# Side-chain swaps in a nanobody against a thioesterase domain-containing protein

The target is a thioesterase domain-containing protein: MTDESPRSAEDIDDLARYLQHYIDENHEFLSWIGTSVEDVDNGTMTLSIPYDEKLTNTRPTAGPDQRPDIHGGIAATLIDTVGGFAIQTQLEDPLSTGVATINLNVNYLRPATGDLEATAEVVRAGSTVGVSEVTVESTTPDGETKAVATGQGSFRIFRDD

The starting binder is a nanobody (VHH): QVQLVETGGGLVQPGGSLRLSCTASGFSVSTKAMNWVRQAPGKGLEWLSGIRGVSGTTYYADSVKGRFTISRDNAKNTLYLQMNSLQPDDTAVYFCAKQSSGHARTPDPSYFDIWGQGTQVTVSS

This is the structural model for those sequences.
């Protein structure tokens, strides 16, 4: 009989800490771009990447008013990563179950002018395939938060036999 | 039962300091987005500060940056707001609140799903 106990607050906290450790210690690319685990719950995941000129399309200009936009590839990386991590929140044994991306759709809505934050919501976590919806937001120069990209990811779930 | 309880409010003279505490039950503050919000007499809610993520990254409204410090003690499941250089216009009821999971980082109290009862801070001669 499958254990049907709900995922506890402690299990969610443990997953969040594990994912941040994985980013910090085991994934040089995600660590280098500054990926942080901001919130984890059943069926949702939030990651952030702080604004950094190394992640931008162009070199900074000499003027203080001209701050280059973050490359669209960074938003796509967030959609990929947060989408897959969200699937982990719905797996019975997330620490031993691999997840790999099958497909991503990305729609770029606005320039990314500040810190990035991506929130994924799981649409479905099946036996072999999971689907997540993702919205990426950034701060505008006047301090507002606006969506800069949206997407959906599909992911293969590698369950052990 | 999920609950937030603020303590540490009171009367303080201008230029003084207070530390507010917010103890959580039924969930862990260590991995949730937690916020401080105040409501001055006759005014709307004003977001002040947040702490979020496993790393505990902190955020502040411009109006309090440099004077207020948010922190948390994960072992006590408690959120703090250290308030320095208090002035009469800091007089308000101060609330701690948990931001709803699944919402982007935004200092908008409409996204906060669990609130404490609030604690009164009065700055007066």
């Amino acid at each position: 009989m499958t254990d049907e106990s709900p995922r506890s607050a402690e299990d969610i906290d443990d997953l969040a800490r594990y994912l941040q450790h994985y980013i910090d210690e085991n994934h040089e690319f995600l660590s280098w771009i500054g990926t942080s685990v901001e919130d984890v719950d059943n069926g949702t995941m939030t990651l952030s990447i702080p604004y950094d000129e190394k992640l931008t399309n162009t070199r900074p200009t000499a003027g203080p008013d001209q701050r280059p936009d973050i490359h669209g590839g960074i938003a796509a990386t967030l959609i990929d990563t947060v989408g897959g991590f969200a699937i982990q929140t719905q797996l019975e044994d997330p620490l031993s179950t691999g997840v790999a991306t099958i497909n991503l759709n990305v729609n770029y809505l606005r320039p990314a002018t500040g810190d990035l934050e991506a929130t994924a919501e799981v649409v479905r976590a099946g036996s072999t395939v999971g689907v997540s919806e993702v919205t990426v937001e950034s701060t505008t120069p006047d301090g507002e938060t606006k969506a800069v990209a949206t997407g959906q990811g599909s992911f293969r779930i590698f369950r052990d036999d | 039962q999920v609950q937030l309880v603020e303590t540490g409010g009171g009367l303080v003279q201008p230029g003084g300091s207070l530390r507010l505490s917010c103890t959580a039950s039924g969930f862990s503050v260590s991995t949730k987005a937690m916020n401080w919000v105040r409501q001055a007499p006759g005014k709307g809610l004003e977001w002040l500060s947040g702490i979020r993520g496993v790393s505990g990254t902190t955020y502040y409204a411009d109006s309090v940056k440099g004077r207020f410090t948010i922190s948390r003690d994960n072992a006590k499941n408690t959120l703090y707001l250290q308030m320095n250089s208090l002035q009469p216009d800091d007089t308000a009821v101060y609330f701690c609140a948990k931001q709803s999971s699944g919402h982007a980082r935004t200092p908008d109290p409409s996204y906060f799903d669990i609130w404490g009862q609030g604690t009164q801070v009065t700055v007066s001669s």

Residues are numbered sequentially along each chain, not by an antibody scheme. All structures and binding effects here are computed rather than measured.

The target site has a helical part, including I12, D13, A16, R17, Q20 and D24, and a strand part, including V37, E38, D39, V40, D41 and E117. It is strongly acidic.

In the starting binder, CDR1 meets target D13, A16 and V40. CDR2 lies along target V37 and E38 and reaches the helix, while CDR3 contacts target D39, D41, D115 and E117. Each variant is made from, and compared with, the best design so far, called the template.

## K32M

Swapping binder K32 in CDR1 for methionine is predicted to weaken binding. The lysine donates a hydrogen bond to the backbone of target V40. Methionine has similar reach but no side-chain donor, which may account for the loss. The model cannot place this variant reliably, so its contacts are unknown.

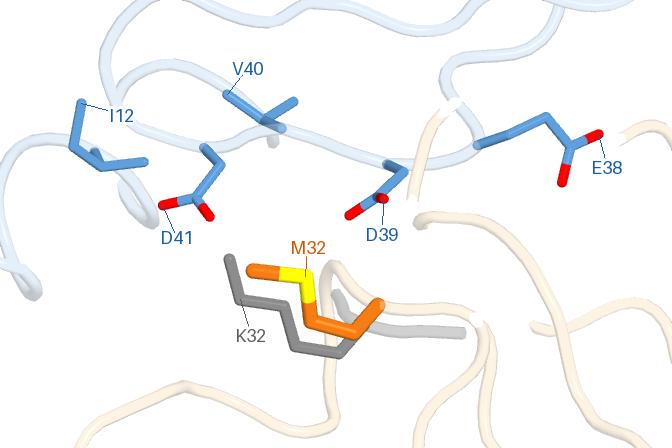
K32M near target D39, V40 and D41, with the old side chain gray, the new one orange and target residues blue. In every panel, a dashed line is a polar contact in that particular model; a bond that most other predictions lack is treated as absent in the text.

## T31Y

Tyrosine in place of binder T31 is expected to hurt. This CDR1 threonine hydrogen-bonds to target D13 and rests against D13 and A16. No dependable pose emerges for the variant, but a large ring plausibly cannot reproduce the close fit of a short hydroxyl side chain against the helix.

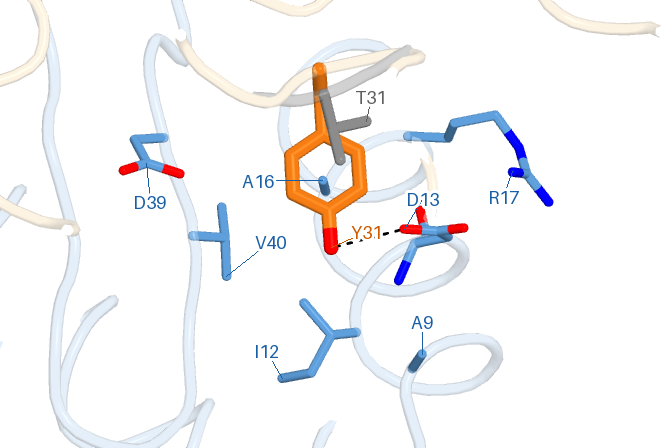
T31Y beside target I12, D13 and A16.

## G53Y

The CDR2 swap G53Y is predicted to destabilize the complex greatly. Binder G53 forms a backbone-to-backbone hydrogen bond with target E38. Such pairing brings two main chains close together and probably leaves little room for a ring, although the variant's own arrangement is uncertain.

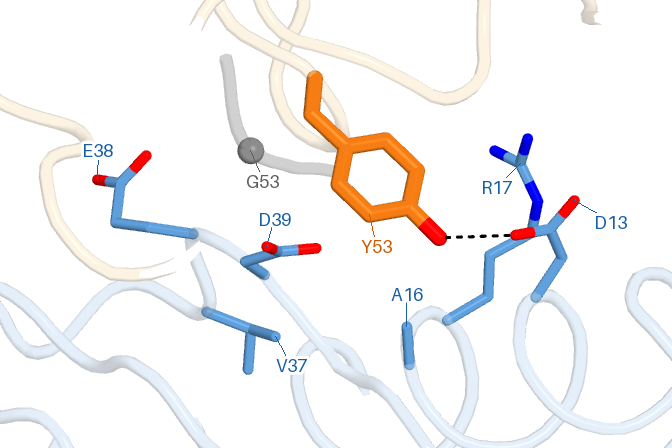
G53Y near target V37, E38 and D39.

## V54W

With V54W, the nanobody is expected to be a much weaker binder. Its V54 nestles among target A16, R17, Q20 and V37, where helix meets strand, and pairs its backbone with that of V37. Tryptophan is also hydrophobic but may be too large for this niche. The model settles on no clear placement for it.

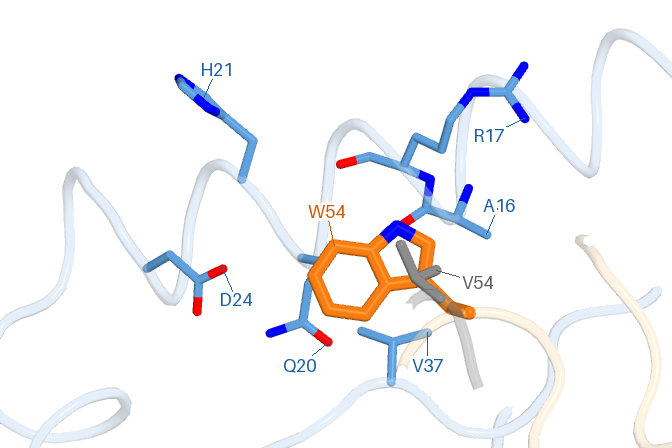
V54W laid onto the template's pose, among target A16, R17, Q20 and V37.

## Y59P

Proline at binder position 59 makes the design less likely to bind, by the model. Y59, in CDR2, has no consistent contact with the target and the variant's pose is unresolved, so contacts do not explain the result. Proline may act indirectly, by distorting the backbone that supports the loop.

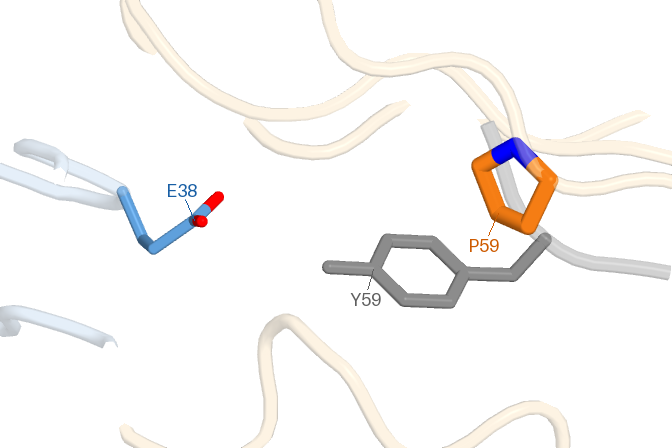
Y59P shown with target E38.

## S101D

The CDR3 variant S101D is predicted to bind far more weakly. Binder S101 hydrogen-bonds to target D39 and D41 and sits against D41. Aspartate would replace a hydroxyl donor with a negative charge beside two others. Repulsion is a likely cause, though there is no trustworthy pose to confirm it.

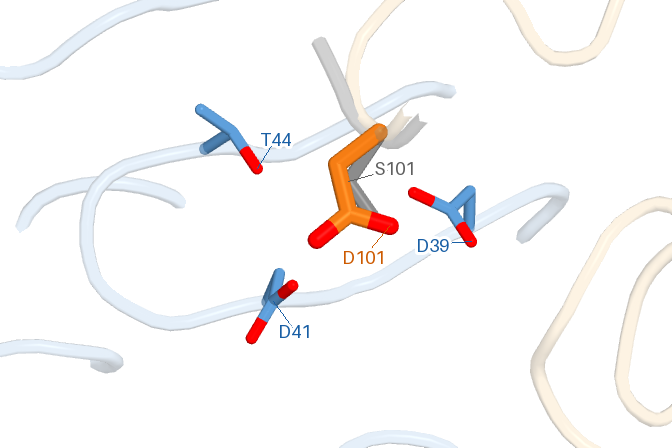
S101D laid onto the template's pose, beside target D39, D41 and T44.

## V54E

Glutamate at binder position 54 is expected to hurt badly. It would put a charge where valine makes nonpolar contact with target A16 and V37, on an already acidic surface. Its actual contacts cannot be assigned. Together with V54W, the result suggests that this niche needs both modest size and hydrophobic character.

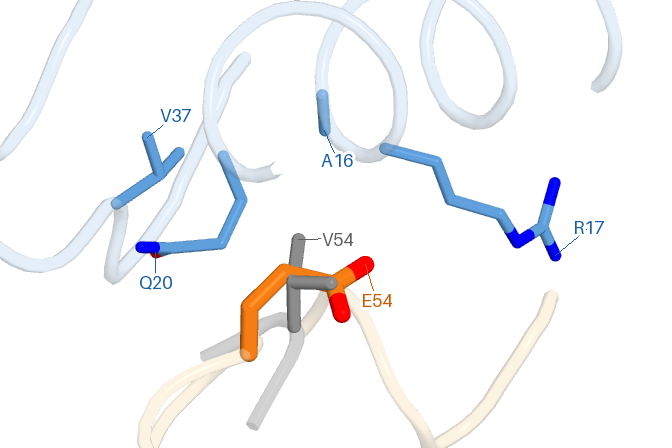
V54E among target A16, R17, Q20 and V37.

## K32N

The swap K32N leaves predicted binding about the same, and the template keeps its lysine. Binder N32 gives up the hydrogen bond to target V40 and lies against D41 instead. Its neighbours adjust: binder T31 now touches V40 and bonds to its backbone, and the backbone of binder A33 bonds to target D39. Meanwhile, binder T31 and V54 lose contact with target A16, and binder R52 loses its salt bridge to target E38. The gains and losses appear to cancel.

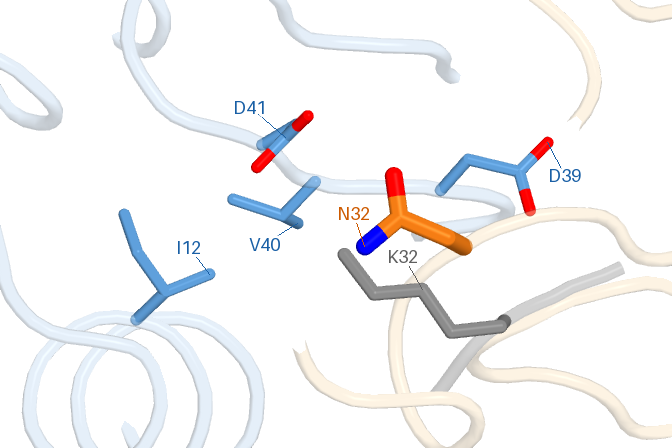
K32N near target D39, V40 and D41.

## K32S

Serine at the same binder position is predicted to destabilize the complex severely. It is probably too short to reach the target V40 backbone as lysine does, and the model finds no convincing pose. Loss of that bond cannot be the whole explanation, since asparagine loses it too. Serine and methionine may fail to support the compensating contacts seen with asparagine.

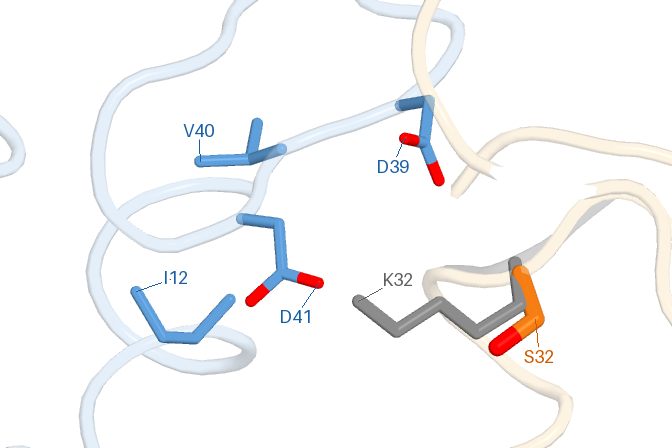
K32S laid onto the template's pose, near target I12, V40 and D41.

## G53W

By the model, G53W is far less likely to bind. The variant has no well-defined position on the target. As with tyrosine, the added bulk presumably prevents binder residue 53 from approaching closely enough to pair with the backbone of target E38.

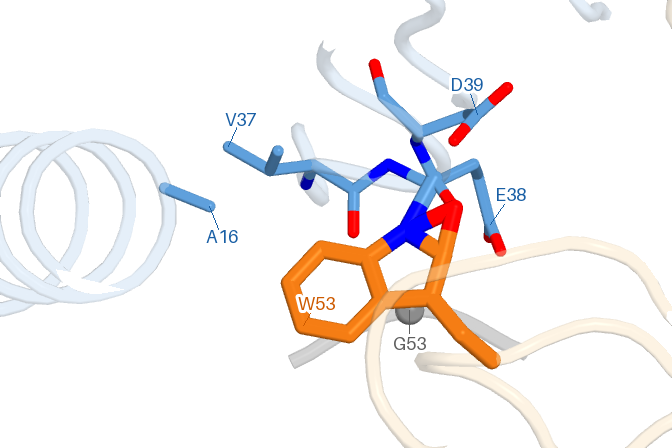
G53W near target A16, V37, E38 and D39.

## T31Q

A weaker binder is expected from T31Q. Glutamine can form hydrogen bonds, but it is longer and more flexible than binder T31, which fits against target D13 and A16. The new contacts are uncertain. Since tyrosine also fares poorly, compactness seems to matter here beyond the mere presence of a donor.

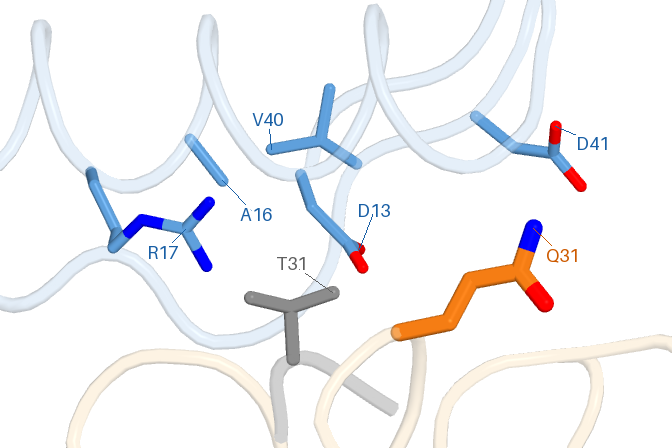
T31Q laid onto the template's pose, near target D13, A16 and V40.

## S55K

With lysine replacing S55 in CDR2, the nanobody is predicted to bind more tightly. The serine only grazes target Q20, whereas K55 lies along Q20 and forms a salt bridge with target D24. Length and charge probably work together, reaching an unused acidic residue at little cost to existing contacts. This variant becomes the template.

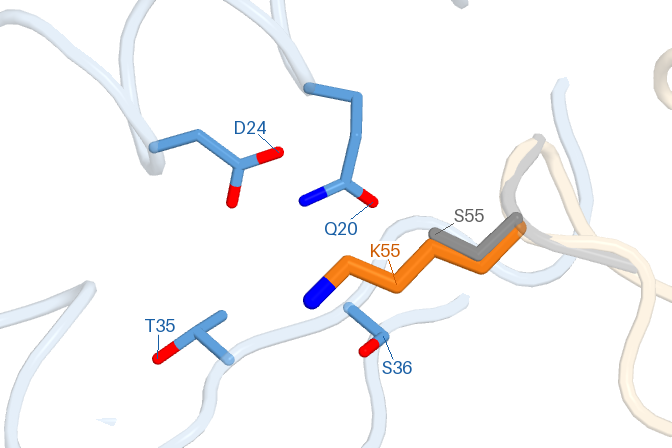
S55K beside target Q20 and D24.

## R105F

The CDR3 swap R105F is predicted to stabilize the complex greatly. In the current template, binder R105 forms a salt bridge with target D115 and leans on E117. F105 loses the bridge and makes a backbone hydrogen bond to E117. CDR1 also gains contacts: binder T31 touches target I12 and pairs backbones with V40, and binder K32 meets target D41.

A backbone bond does not require phenylalanine, and arginine makes one in the starting design, so the local contacts do not fully explain the gain. The swap may let the whole binder seat itself better. F105 joins K55 in the template.

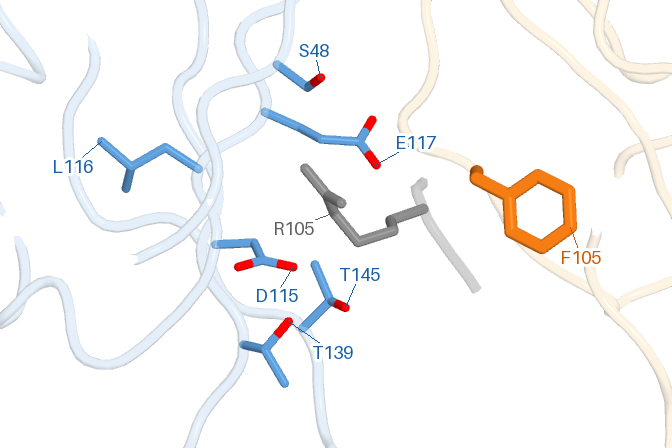
R105F near target D115, L116 and E117.

## G53K

Much weaker binding is predicted for G53K. A positive charge might seem suited to target E38 and D39, but binder G53 contributes through its backbone bond to E38, and the lysine variant cannot be placed with confidence. All three replacements tried here fare badly, which points to a need for glycine's small size or backbone freedom.

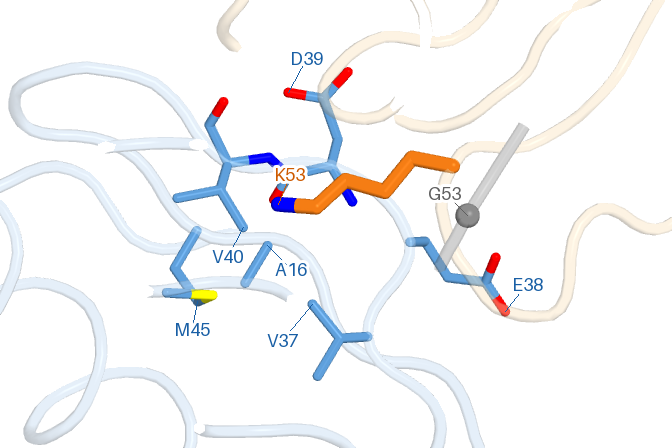
G53K laid onto the template's pose, near target V37, E38, D39 and V40.

## S101P

Proline at binder position 101 is expected to hurt greatly. In the template, S101 hydrogen-bonds to target D39, while P101 only brushes D39 and D41. The backbone bond from binder A33 to D39 also disappears. Binder A104 gains contact and a backbone hydrogen bond with target E137, apparently too little to compensate. Like S101D, this swap removes a donor facing an aspartate, and it is not kept.

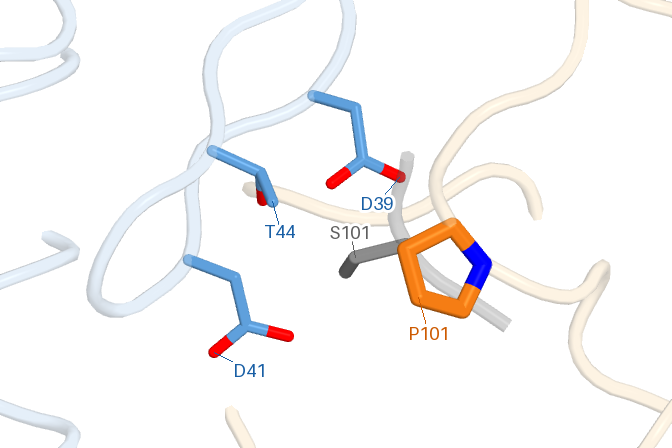
S101P beside target D39, D41 and T44.

## The final design and what the target favors

The best design carries S55K and R105F: QVQLVETGGGLVQPGGSLRLSCTASGFSVSTKAMNWVRQAPGKGLEWLSGIRGVKGTTYYADSVKGRFTISRDNAKNTLYLQMNSLQPDDTAVYFCAKQSSGHAFTPDPSYFDIWGQGTQVTVSS

It is predicted to bind far more tightly than the starting nanobody, with moderate confidence in the modelled interface.

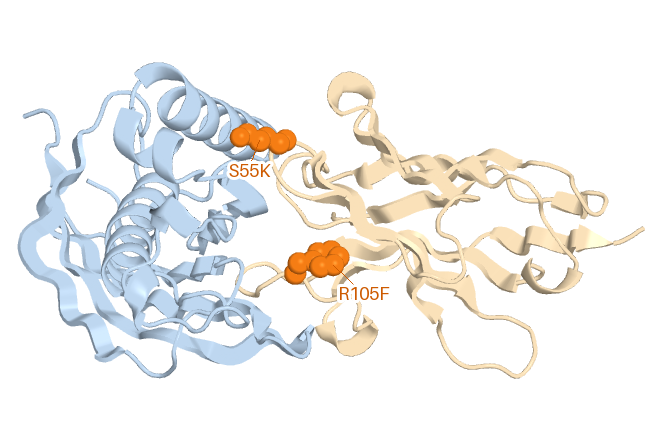
The final complex, with the target pale blue, the binder pale orange and the S55K and R105F side chains as orange spheres.

The predictions favor a binder whose backbone pairs closely with the target strand from V37 to V40. In CDR2, that means glycine at 53 and a compact hydrophobic valine at 54. On either side, positive side chains reach the target's acids: binder R52 bridges to E38 and E117, and binder K55 to D24.

Small hydroxyl residues are favored at binder positions 31 and 101, with threonine against target I12 and D13 and serine bonding to target D39. Binder position 32 accepts lysine or asparagine, but methionine and serine are disfavored. At binder position 105, phenylalanine is preferred to arginine, so even this acidic site does not reward positive charge everywhere.

The predictions argue against large side chains at binder positions 31, 53 and 54, negative charge at 54 or 101, and proline at 59 or 101.